# Lab notebook: a 70-residue minibinder against a Dikarya cupin-domain protein

The target is a cupin 2 conserved barrel domain-containing protein from Dikarya; cupins are named for their barrel-shaped fold.

Target sequence: MSSVINPVSDVKVATYHIPRHGRYPNSDADNKPLVHYKSLFRKGAGKDAIKDHLAKVNVIQPQWTYTMYPTDHFHTTCHEAIVILSGSALLAFGGVENPRKVELEVEQGDALLIPAGMSHKQVRELGTKVFDMLGAYEIGAEHWDMCYGREEEGDTGQRIKRVGWFKQDPFYGEGGPATKL

Starting minibinder sequence: MVEEIMKLIDNMVDENAREIERMVESLNVEDLEKVKKHLEKKMKEQGESHYPEQHLLDKLKALIKEKRAQ

Here is the predicted structure of the unmutated complex.
């Protein structure tokens, strides 16, 4: 198989700036958008081939395969990369009470970059196939934490700003879309 | 049933996590609390959060809240 990933010119990359709402920092913590790569991987691309590709690019490392939490949450220690392995789902970003929240339908082959501080959750699975995601994090990043937008979490903004941003695109490497935001 | 679920949690991997989540749905509040405490102890001893364990913990909390409200 010569490539599991579609050429960058064939992939729609959408960005969403989601403002802070309550204790959910979202894009405003470090001026970083949610990034959605529509159909980044070819139809039928398997988990092992996707992992091999990510290892070749050597920017992010897969950690788990599972579904997404149904509760609004965010991480302060790292950005999260998601690849949809099977099925489809409606996901929500920015907090359920945020009038500027974004809801996205995602399906097998899509990828997401969820910046540190951005609240996210699964609203529901769509269709009949099991919804499964590969979760990955930047090599060298601190292990993910869990924040739910609660007062005792303190000032998350400084922690989020220390994460930085990708020097190379996690999927395309040097010069890819994540470096041109 | 509780003891079986606790043993599955001790050996939890990504591939069996959905089955554990299905099994807990039928538990009463007292048994949900027992499973939650077992999971919390495991997670504390491990020192590092694992994704499916965190997902299960959030589900257990939601189920307990839901069933106590009935």
């Amino acid at each position: 198989m010569s490539s599991v990933i579609n050429p960058v010119s064939d992939v729609k990359v959408a960005t969403y700036h989601i403002p802070r709402h309550g204790r959910y920092p979202n894009s405003d913590a470090d001026n970083k958008p949610l990034v959605h790569y529509k159909s980044l991987f070819r139809k039928g691309a398997g988990k092992d081939a996707i992992k091999d590709h990510l290892a070749k690019v050597n920017v992010i490392q897969p950690q788990w395969t599972y579904t997404m939490y149904p509760t609004d949450h965010f991480h302060t220690t790292c950005h999260e990369a998601i690849v949809i392995l099977s099925g489809s789902a409606l996901l929500a970003f920015g907090g359920v009470e945020n009038p500027r929240k974004v809801e996205l339908e995602v399906e097998q082959g899509d990828a997401l970059l969820i910046p540190a501080g951005m609240s996210h959750k699964q609203v529901r699975e769509l269709g009949t196939k099991v919804f499964d995601m590969l979760g990955a994090y930047e090599i060298g990043a601190e292990h993910w934490d869990m924040c739910y937008g609660r007062e005792e979490e303190g000032d998350t903004g400084q922690r989020i700003k220390r994460v930085g941003w990708f020097k190379q695109d996690p999927f395309y490497g040097e010069g890819g879309p994540a470096t041109k935001l | 049933m509780v003891e079986e679920i606790m043993k599955l949690i001790d050996n939890m991997v990504d591939e069996n996590a959905r089955e554990i989540e299905r099994m807990v749905e039928s538990l009463n509040v007292e048994d949900l609390e027992k499973v939650k405490k077992h999971l919390e102890k495991k997670m504390k001893e491990q020192g590092e959060s694992h994704y499916p364990e965190q997902h299960l913990l959030d589900k257990l909390k939601a189920l307990i809240k839901e069933k106590r409200a009935q």

All structures and binding outcomes here are computed by a prediction model; none is measured at the bench.

The starting design lays two helices against the target. Helix 2 runs Asp14, Ala17, Arg18 and Glu21 along the target strand Trp64–Tyr66, with Arg18 also reaching Phe131 and Asp132. Helix 4 sets Tyr51, Gln54, His55 and Asp58 over the loop that follows, around Tyr69, and toward Trp144, Met146 and Tyr148. The binder loop between them places Glu48 and Ser49 near His143 and Trp144. This design is the first incumbent.

## 1. Glu21→Asp

Glu21, on helix 2, hydrogen-bonds to target Tyr66. The mutation keeps the acid but shortens the side chain.

The Glu21→Asp variant, modelled in complex with the target, is seemingly a weaker binder. The incumbent stays.

Asp21 now has only a marginal contact with Tyr66. Nearby, Arg18 gains a salt bridge with target Glu125 but loses its backbone hydrogen bond to Tyr66. The shorter acid probably cannot reach as well.

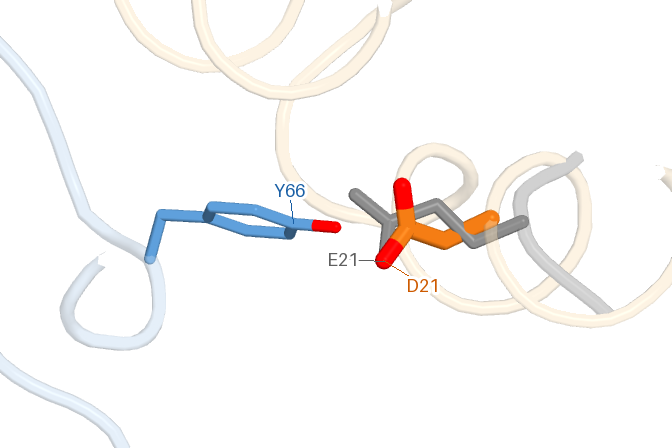
Close-up of Glu21→Asp near target Tyr66, with the old side chain gray, the new one orange and the target blue. The close-ups each come from a single predicted structure, whose polar contacts are dashed; the text follows the consensus of the predictions, so the two can differ.

## 2. Asp14→Met + His50→Gln

Asp14, on helix 2, packs against target Trp64 and Thr65, and its side chain hydrogen-bonds to the backbone of Thr65. His50, in the loop, makes only slight contact with Trp144.

Under this double variant, interaction with the target is predicted to be strongly disfavored. The incumbent stays.

The model settles on no reliable placement, so new contacts cannot be read. Methionine cannot replace aspartate's hydrogen bond, which may contribute, but the two mutations are not separated.

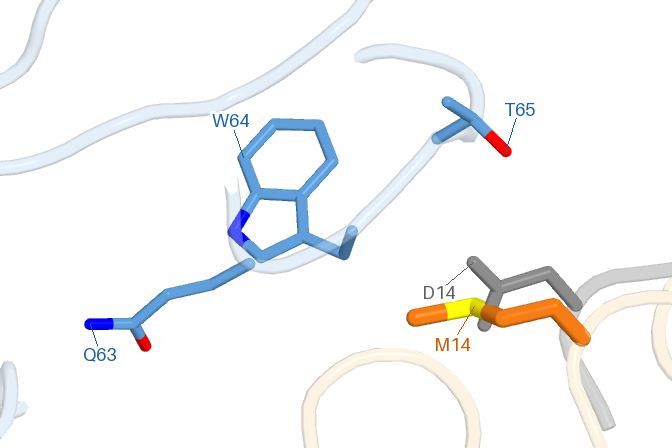
Close-up of Asp14→Met with target residues Gln63, Trp64 and Thr65.

## 3. Lys65→Glu

Lys65 sits on helix 4 and has no steady contact with the target. The mutation reverses its charge.

Predicted binding after Lys65→Glu is unchanged, tentatively. The incumbent stays.

Glu65 makes no steady contact either. A position this detached from the interface plausibly has little say in binding.

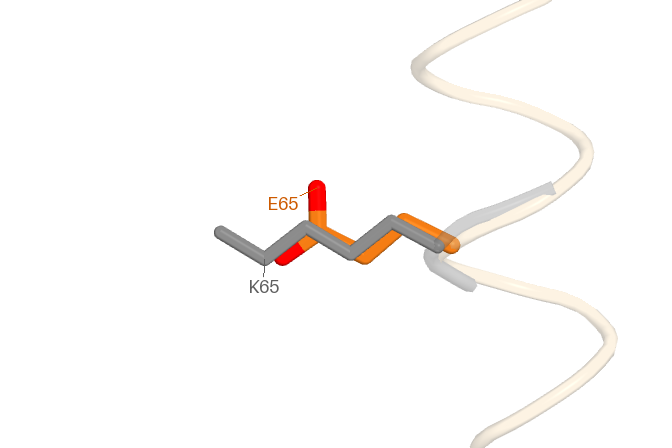
Close-up of Lys65→Glu, with no target residue close enough to be drawn.

## 4. Ala17→Phe

Ala17, on helix 2, lies against target Tyr66, and its backbone hydrogen-bonds to that residue. The mutation puts a large aromatic ring in place of a methyl group.

The Ala17→Phe variant, modelled in complex with the target, is seemingly a much weaker binder. The incumbent stays.

No dependable pose emerges. The likely reason is size: a close helix-to-strand contact may have no room for the ring.

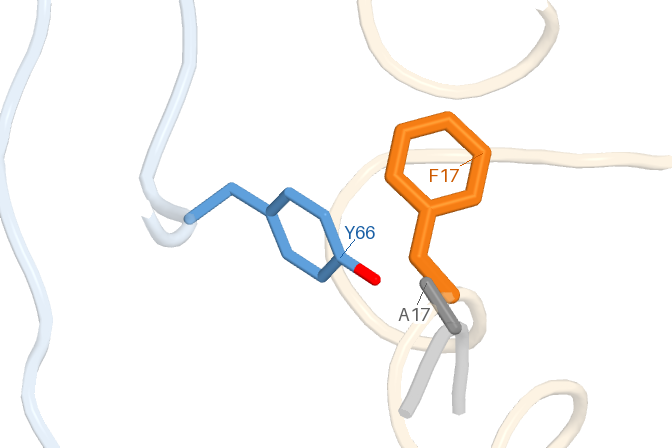
Close-up of Ala17→Phe with target Tyr66.

## 5. Tyr51→Leu

Tyr51, on helix 4, packs among target Trp64, Tyr66 and Tyr69. Its side chain hydrogen-bonds to the backbone of Thr67, and its own backbone hydrogen-bonds to Tyr69.

Under the Tyr51→Leu variant, interaction with the target is predicted to be strongly disfavored. The incumbent stays.

The modelled pose is too uncertain to interpret. Leucine has neither the aromatic ring nor the hydroxyl, and losing both probably hurts in this aromatic setting.

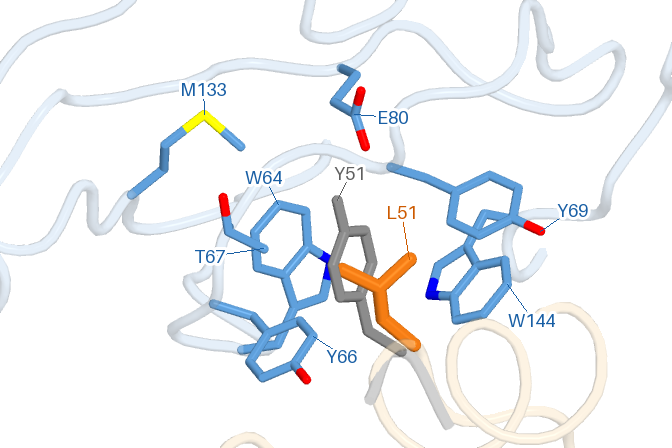
Close-up of Tyr51→Leu with target residues including Trp64, Tyr66, Thr67 and Tyr69.

## 6. Glu48→Trp + Tyr51→Phe

Glu48, in the loop, rests against target His143. Tyr51 has the contacts described above; this time its ring is kept and only the hydroxyl goes.

Predicted binding after the pair of mutations is reduced, tentatively. The incumbent stays.

Trp48 still rests against His143. Phe51 packs on Trp64, Tyr66 and Trp144, but both hydrogen bonds made by residue 51 are gone. Phenylalanine cannot make the side-chain one, a plausible part of the loss, though Glu48→Trp may share in it.

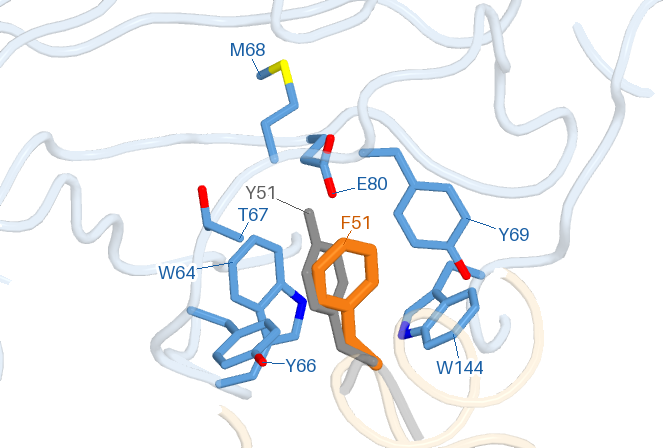
Close-up of Tyr51→Phe with target residues including Trp64, Tyr66, Thr67, Tyr69 and Trp144.

## 7. His55→Gln

His55, on helix 4, packs against target Tyr66, Thr67 and Tyr69. Glutamine stays polar but has no ring.

The His55→Gln variant, modelled in complex with the target, is seemingly a much weaker binder. The incumbent stays.

The model offers no trustworthy arrangement. Losing an aromatic ring between two target tyrosines is a likely cause.

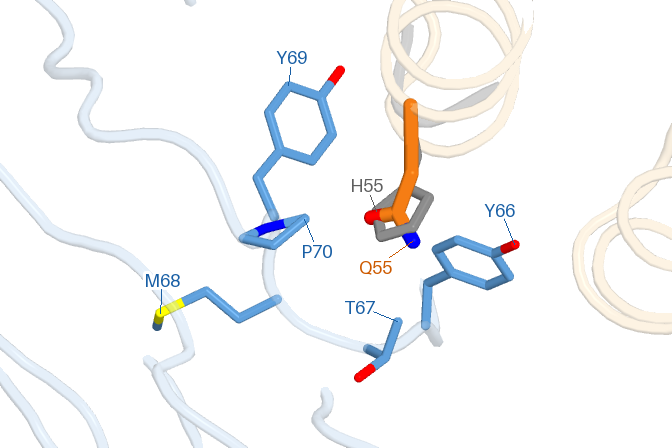
Close-up of His55→Gln with target residues Tyr66, Thr67, Met68, Tyr69 and Pro70.

## 8. Ala17→Asp

Ala17 returns, with its snug contact and backbone hydrogen bond to target Tyr66. This mutation adds a negative charge and modest bulk.

Under the Ala17→Asp variant, interaction with the target is predicted to be strongly disfavored. The incumbent stays.

Again the placement is unreliable. Aspartate is much smaller than phenylalanine, yet the result is similar, suggesting that this spot tolerates little beyond a methyl group.

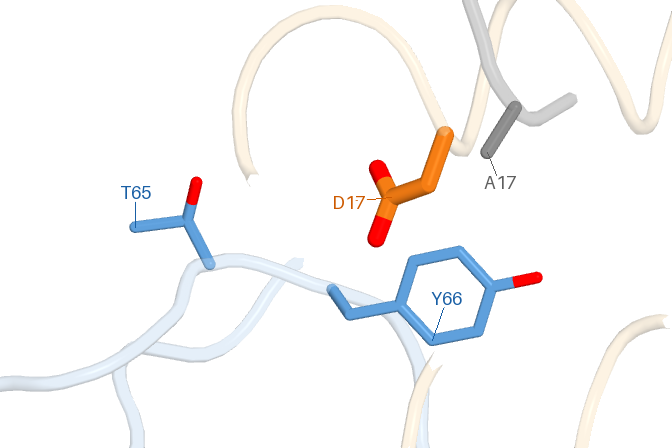
Close-up of Ala17→Asp with target residues Thr65 and Tyr66.

## 9. Gln54→Glu

Gln54, on helix 4, packs against target Tyr69, Trp144 and Met146 and hydrogen-bonds to Tyr148. Glutamate has nearly the same shape but carries a negative charge.

Predicted binding after Gln54→Glu is reduced, tentatively. The incumbent stays.

Glu54 keeps only its packing on Trp144, and neighboring Asp58 loses its hydrogen bond to Tyr148. With size almost constant, the added charge is the probable culprit, perhaps worsened by the nearby acid at 58.

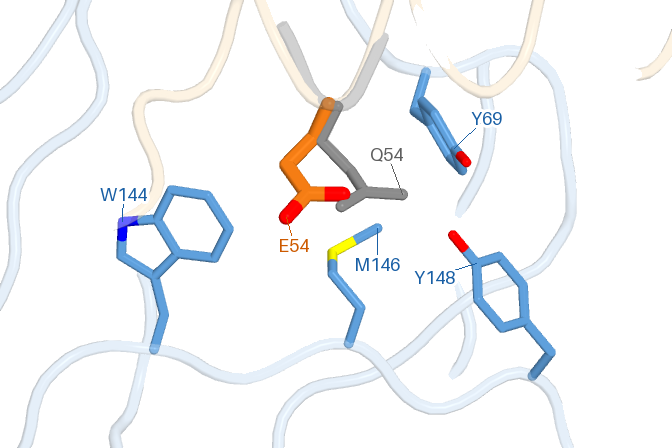
Close-up of Gln54→Glu with target residues Tyr69, Trp144, Met146 and Tyr148.

## 10. Glu21→Arg

Glu21 hydrogen-bonds to target Tyr66. Here a longer, positively charged side chain replaces the acid.

The Glu21→Arg variant, modelled in complex with the target, is seemingly a much weaker binder. The incumbent stays.

No reliable pose results. Together with the Asp21 design, this suggests that both the acid and its length matter.

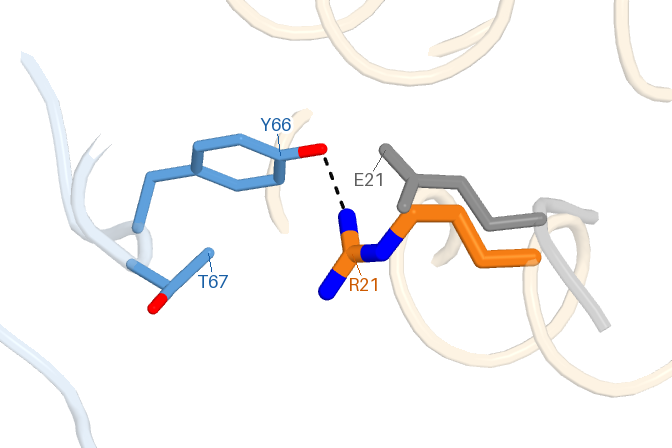
Close-up of Glu21→Arg with target residues Tyr66 and Thr67.

## 11. Glu48→Gln + Gln54→Asn

Glu48 rests against target His143; Gln54 packs on Tyr69, Trp144 and Met146 and hydrogen-bonds to Tyr148. One mutation removes a charge, the other shortens an amide.

Under this double variant, interaction with the target is predicted to be disfavored. The incumbent stays.

Gln48 keeps the His143 contact. Asn54 hydrogen-bonds to Tyr69 instead of Tyr148 and no longer packs on Trp144. The shorter side chain plausibly covers less of the target, but the pair is not separated.

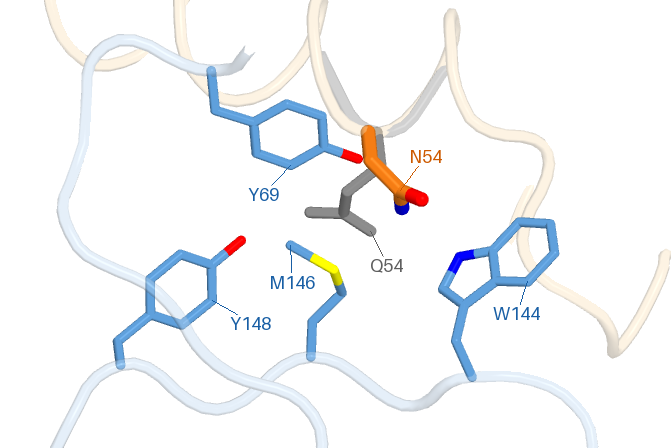
Close-up of Gln54→Asn with target residues Tyr69, Trp144, Met146 and Tyr148.

## 12. Asp58→Ala

Asp58, on helix 4, packs against target Tyr69 and Tyr148 and hydrogen-bonds to Tyr148. Alanine removes the carboxylate.

Predicted binding after Asp58→Ala is greatly reduced, tentatively. The incumbent stays.

Ala58 retains only packing on Tyr69. It probably gives up the hydrogen bond without supplying enough bulk to compensate.

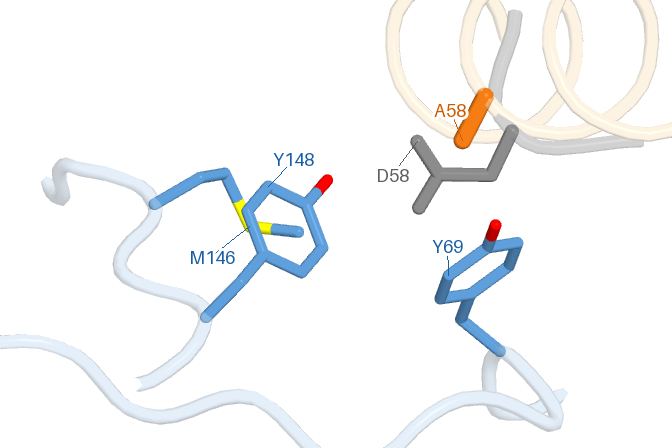
Close-up of Asp58→Ala with target residues Tyr69, Met146 and Tyr148.

## 13. Ser49→Pro

Ser49, in the loop before helix 4, hydrogen-bonds through its backbone to target His143 and packs on Trp144. Proline swaps a small polar side chain for a nonpolar ring.

The Ser49→Pro variant, modelled in complex with the target, is seemingly a stronger binder. It becomes the incumbent, and Pro49 is carried forward.

The backbone hydrogen bond survives, and Pro49 packs on both His143 and Trp144. Extra nonpolar surface against these rings is a reasonable explanation.

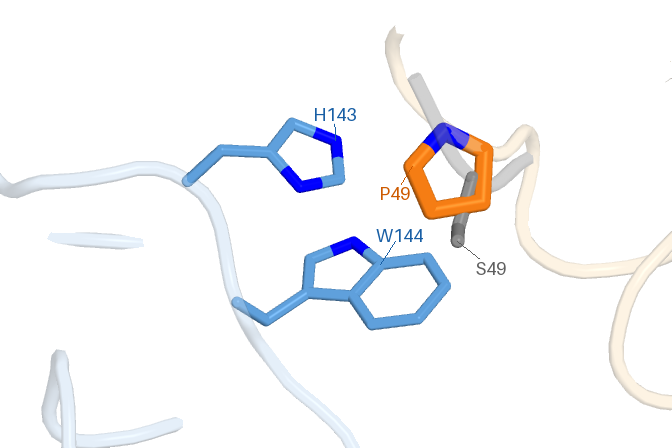
Close-up of Ser49→Pro with target residues His143 and Trp144.

## 14. Glu15→Gln

In the new incumbent, Glu15 on helix 2 forms a salt bridge with target Lys47. Glutamine is similar in size but uncharged.

Under the Glu15→Gln variant, interaction with the target is predicted to be strongly disfavored. The incumbent stays.

Gln15 has no steady target contact, and Asp14 stops packing on Thr65. Loss of the charge pairing is the likely reason.

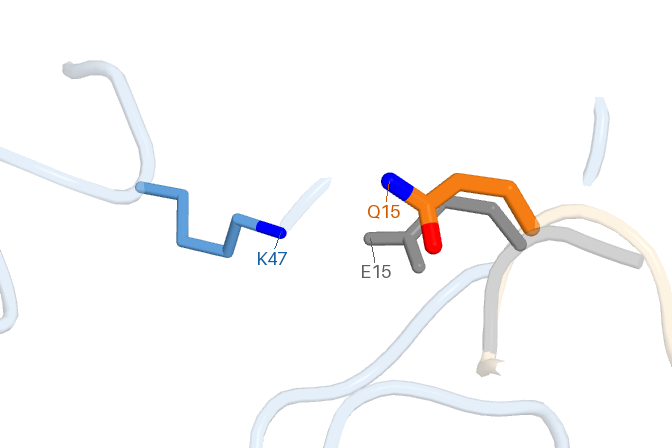
Close-up of Glu15→Gln with target Lys47.

## 15. Arg18→Phe

Arg18, on helix 2, packs on target Tyr66 and Val130, forms a salt bridge with Asp132 and hydrogen-bonds to the backbone of Phe131. Its own backbone hydrogen-bonds to Tyr66.

Predicted binding after Arg18→Phe is greatly reduced, tentatively. The incumbent stays.

The pose is not dependable. Phenylalanine can pack but cannot pair with Asp132, which probably matters.

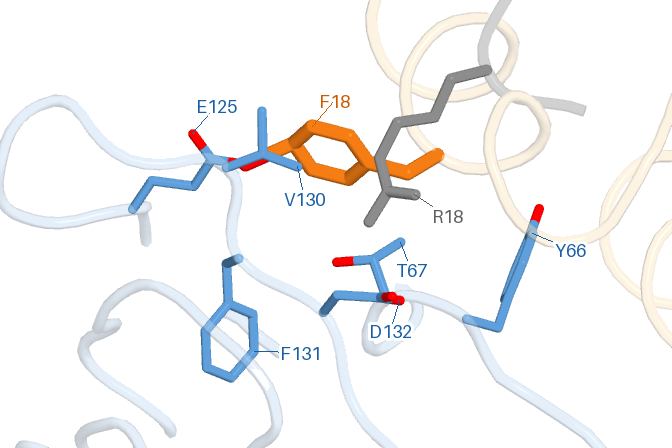
Close-up of Arg18→Phe with target residues including Tyr66, Val130, Phe131 and Asp132.

## 16. Glu48→Arg + Asp58→Ile

Glu48 rests against target His143. Asp58 packs on Tyr69 and hydrogen-bonds to Tyr148. The mutations reverse a loop charge and place a branched, nonpolar side chain on helix 4.

The double variant, modelled in complex with the target, is seemingly a far stronger binder. It becomes the incumbent, with Arg48 and Ile58 joining Pro49.

Arg48 keeps the His143 contact, while Ile58 packs on Tyr69, Pro70 and Thr71. Gln54 hydrogen-bonds to Tyr148, and His55 trades a backbone hydrogen bond to Tyr69 for a side-chain one to the backbone of Met68. The wider nonpolar packing at 58 is a plausible source of the gain, but Arg48 may contribute.

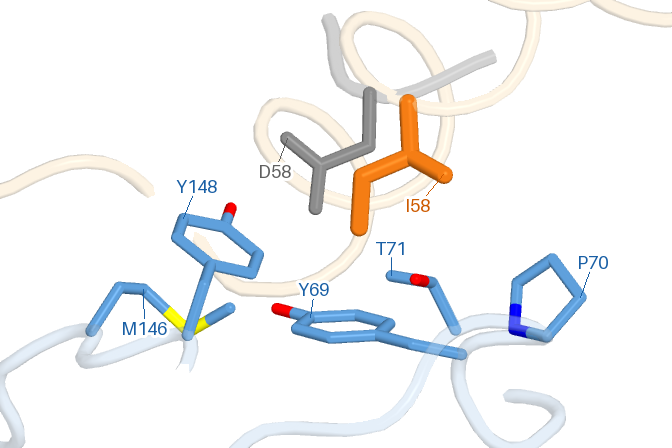
Close-up of Asp58→Ile with target residues Tyr69, Pro70, Thr71, Met146 and Tyr148.

## 17. Arg48→Leu + Pro49→Thr

In the incumbent, Arg48 packs on target His143 and Pro49 on Trp144. Both loop residues change, one losing its charge and the other its ring.

Under this double variant, interaction with the target is predicted to be strongly disfavored. The incumbent stays.

Neither new residue has a reliable placement. Losing proline's nonpolar ring may hurt, but the two effects cannot be told apart.

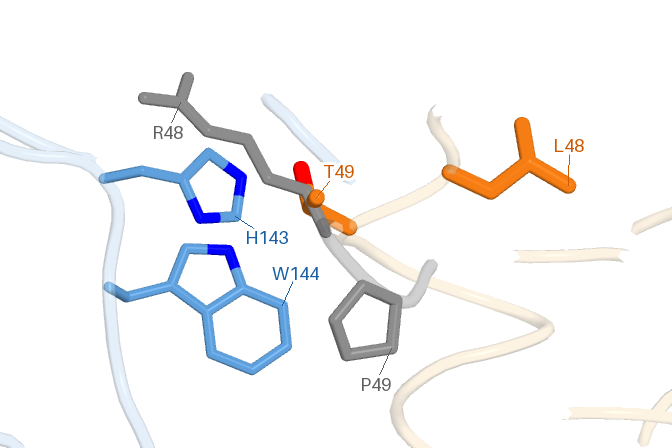
Close-up of Arg48→Leu and Pro49→Thr with target residues His143 and Trp144.

## 18. Ile58→Thr

Ile58 packs on target Tyr69, Pro70 and Thr71. Threonine is also branched, but smaller and more polar.

Predicted binding after Ile58→Thr is greatly reduced, tentatively. The incumbent stays.

Thr58 makes only glancing contact with Tyr69, Thr71 and Tyr148. Reduced nonpolar bulk is the likely reason.

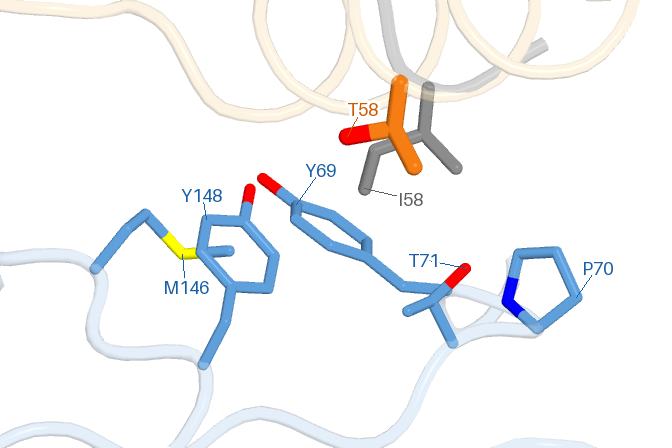
Close-up of Ile58→Thr with target residues Tyr69, Pro70, Thr71, Met146 and Tyr148.

## The best design

The overall best is the design with Ser49→Pro, Glu48→Arg and Asp58→Ile. It is predicted to bind far more strongly than the start, through a confidently modelled interface.

Final minibinder sequence: MVEEIMKLIDNMVDENAREIERMVESLNVEDLEKVKKHLEKKMKEQGRPHYPEQHLLIKLKALIKEKRAQ

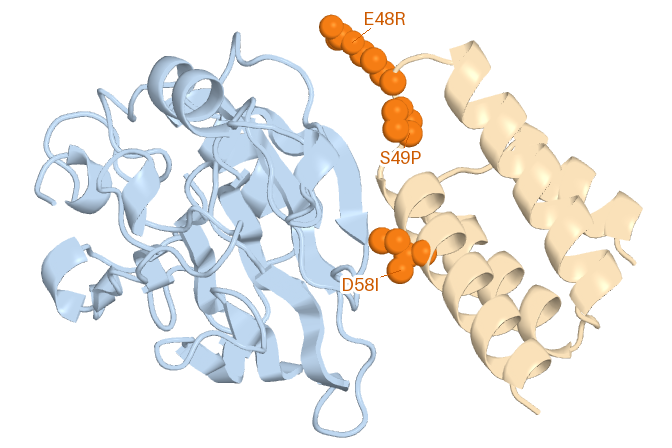
The whole final complex, with the target pale blue, the binder pale orange and the side chains that differ from the start shown as orange spheres.

## What this target wants from a binder

The predictions favor a helix 2 that stays small at 17, where it meets target Tyr66, and charged around it: glutamate at 15 for Lys47, arginine at 18 for Asp132, and glutamate at 21 for Tyr66. Shortening or reversing that last acid is disfavored. Aspartate at 14 looks useful, though its replacement was only modelled alongside another mutation.

On helix 4, they favor aromatic rings at 51 and 55 among the target's own aromatics, with tyrosine's hydroxyl probably helping at 51. Position 54 suits a neutral glutamine; a charge there is disfavored, and a shorter amide is doubtful. Position 58 appears to want nonpolar bulk against Tyr69, Pro70 and Thr71: alanine and threonine fall well short, while isoleucine appears in the best design, though it arrived together with Arg48.

In the loop, proline at 49 is favored against His143 and Trp144. Arginine at 48 is compatible with the best design, but its own contribution remains unresolved. Position 65, away from the target, appears free to vary.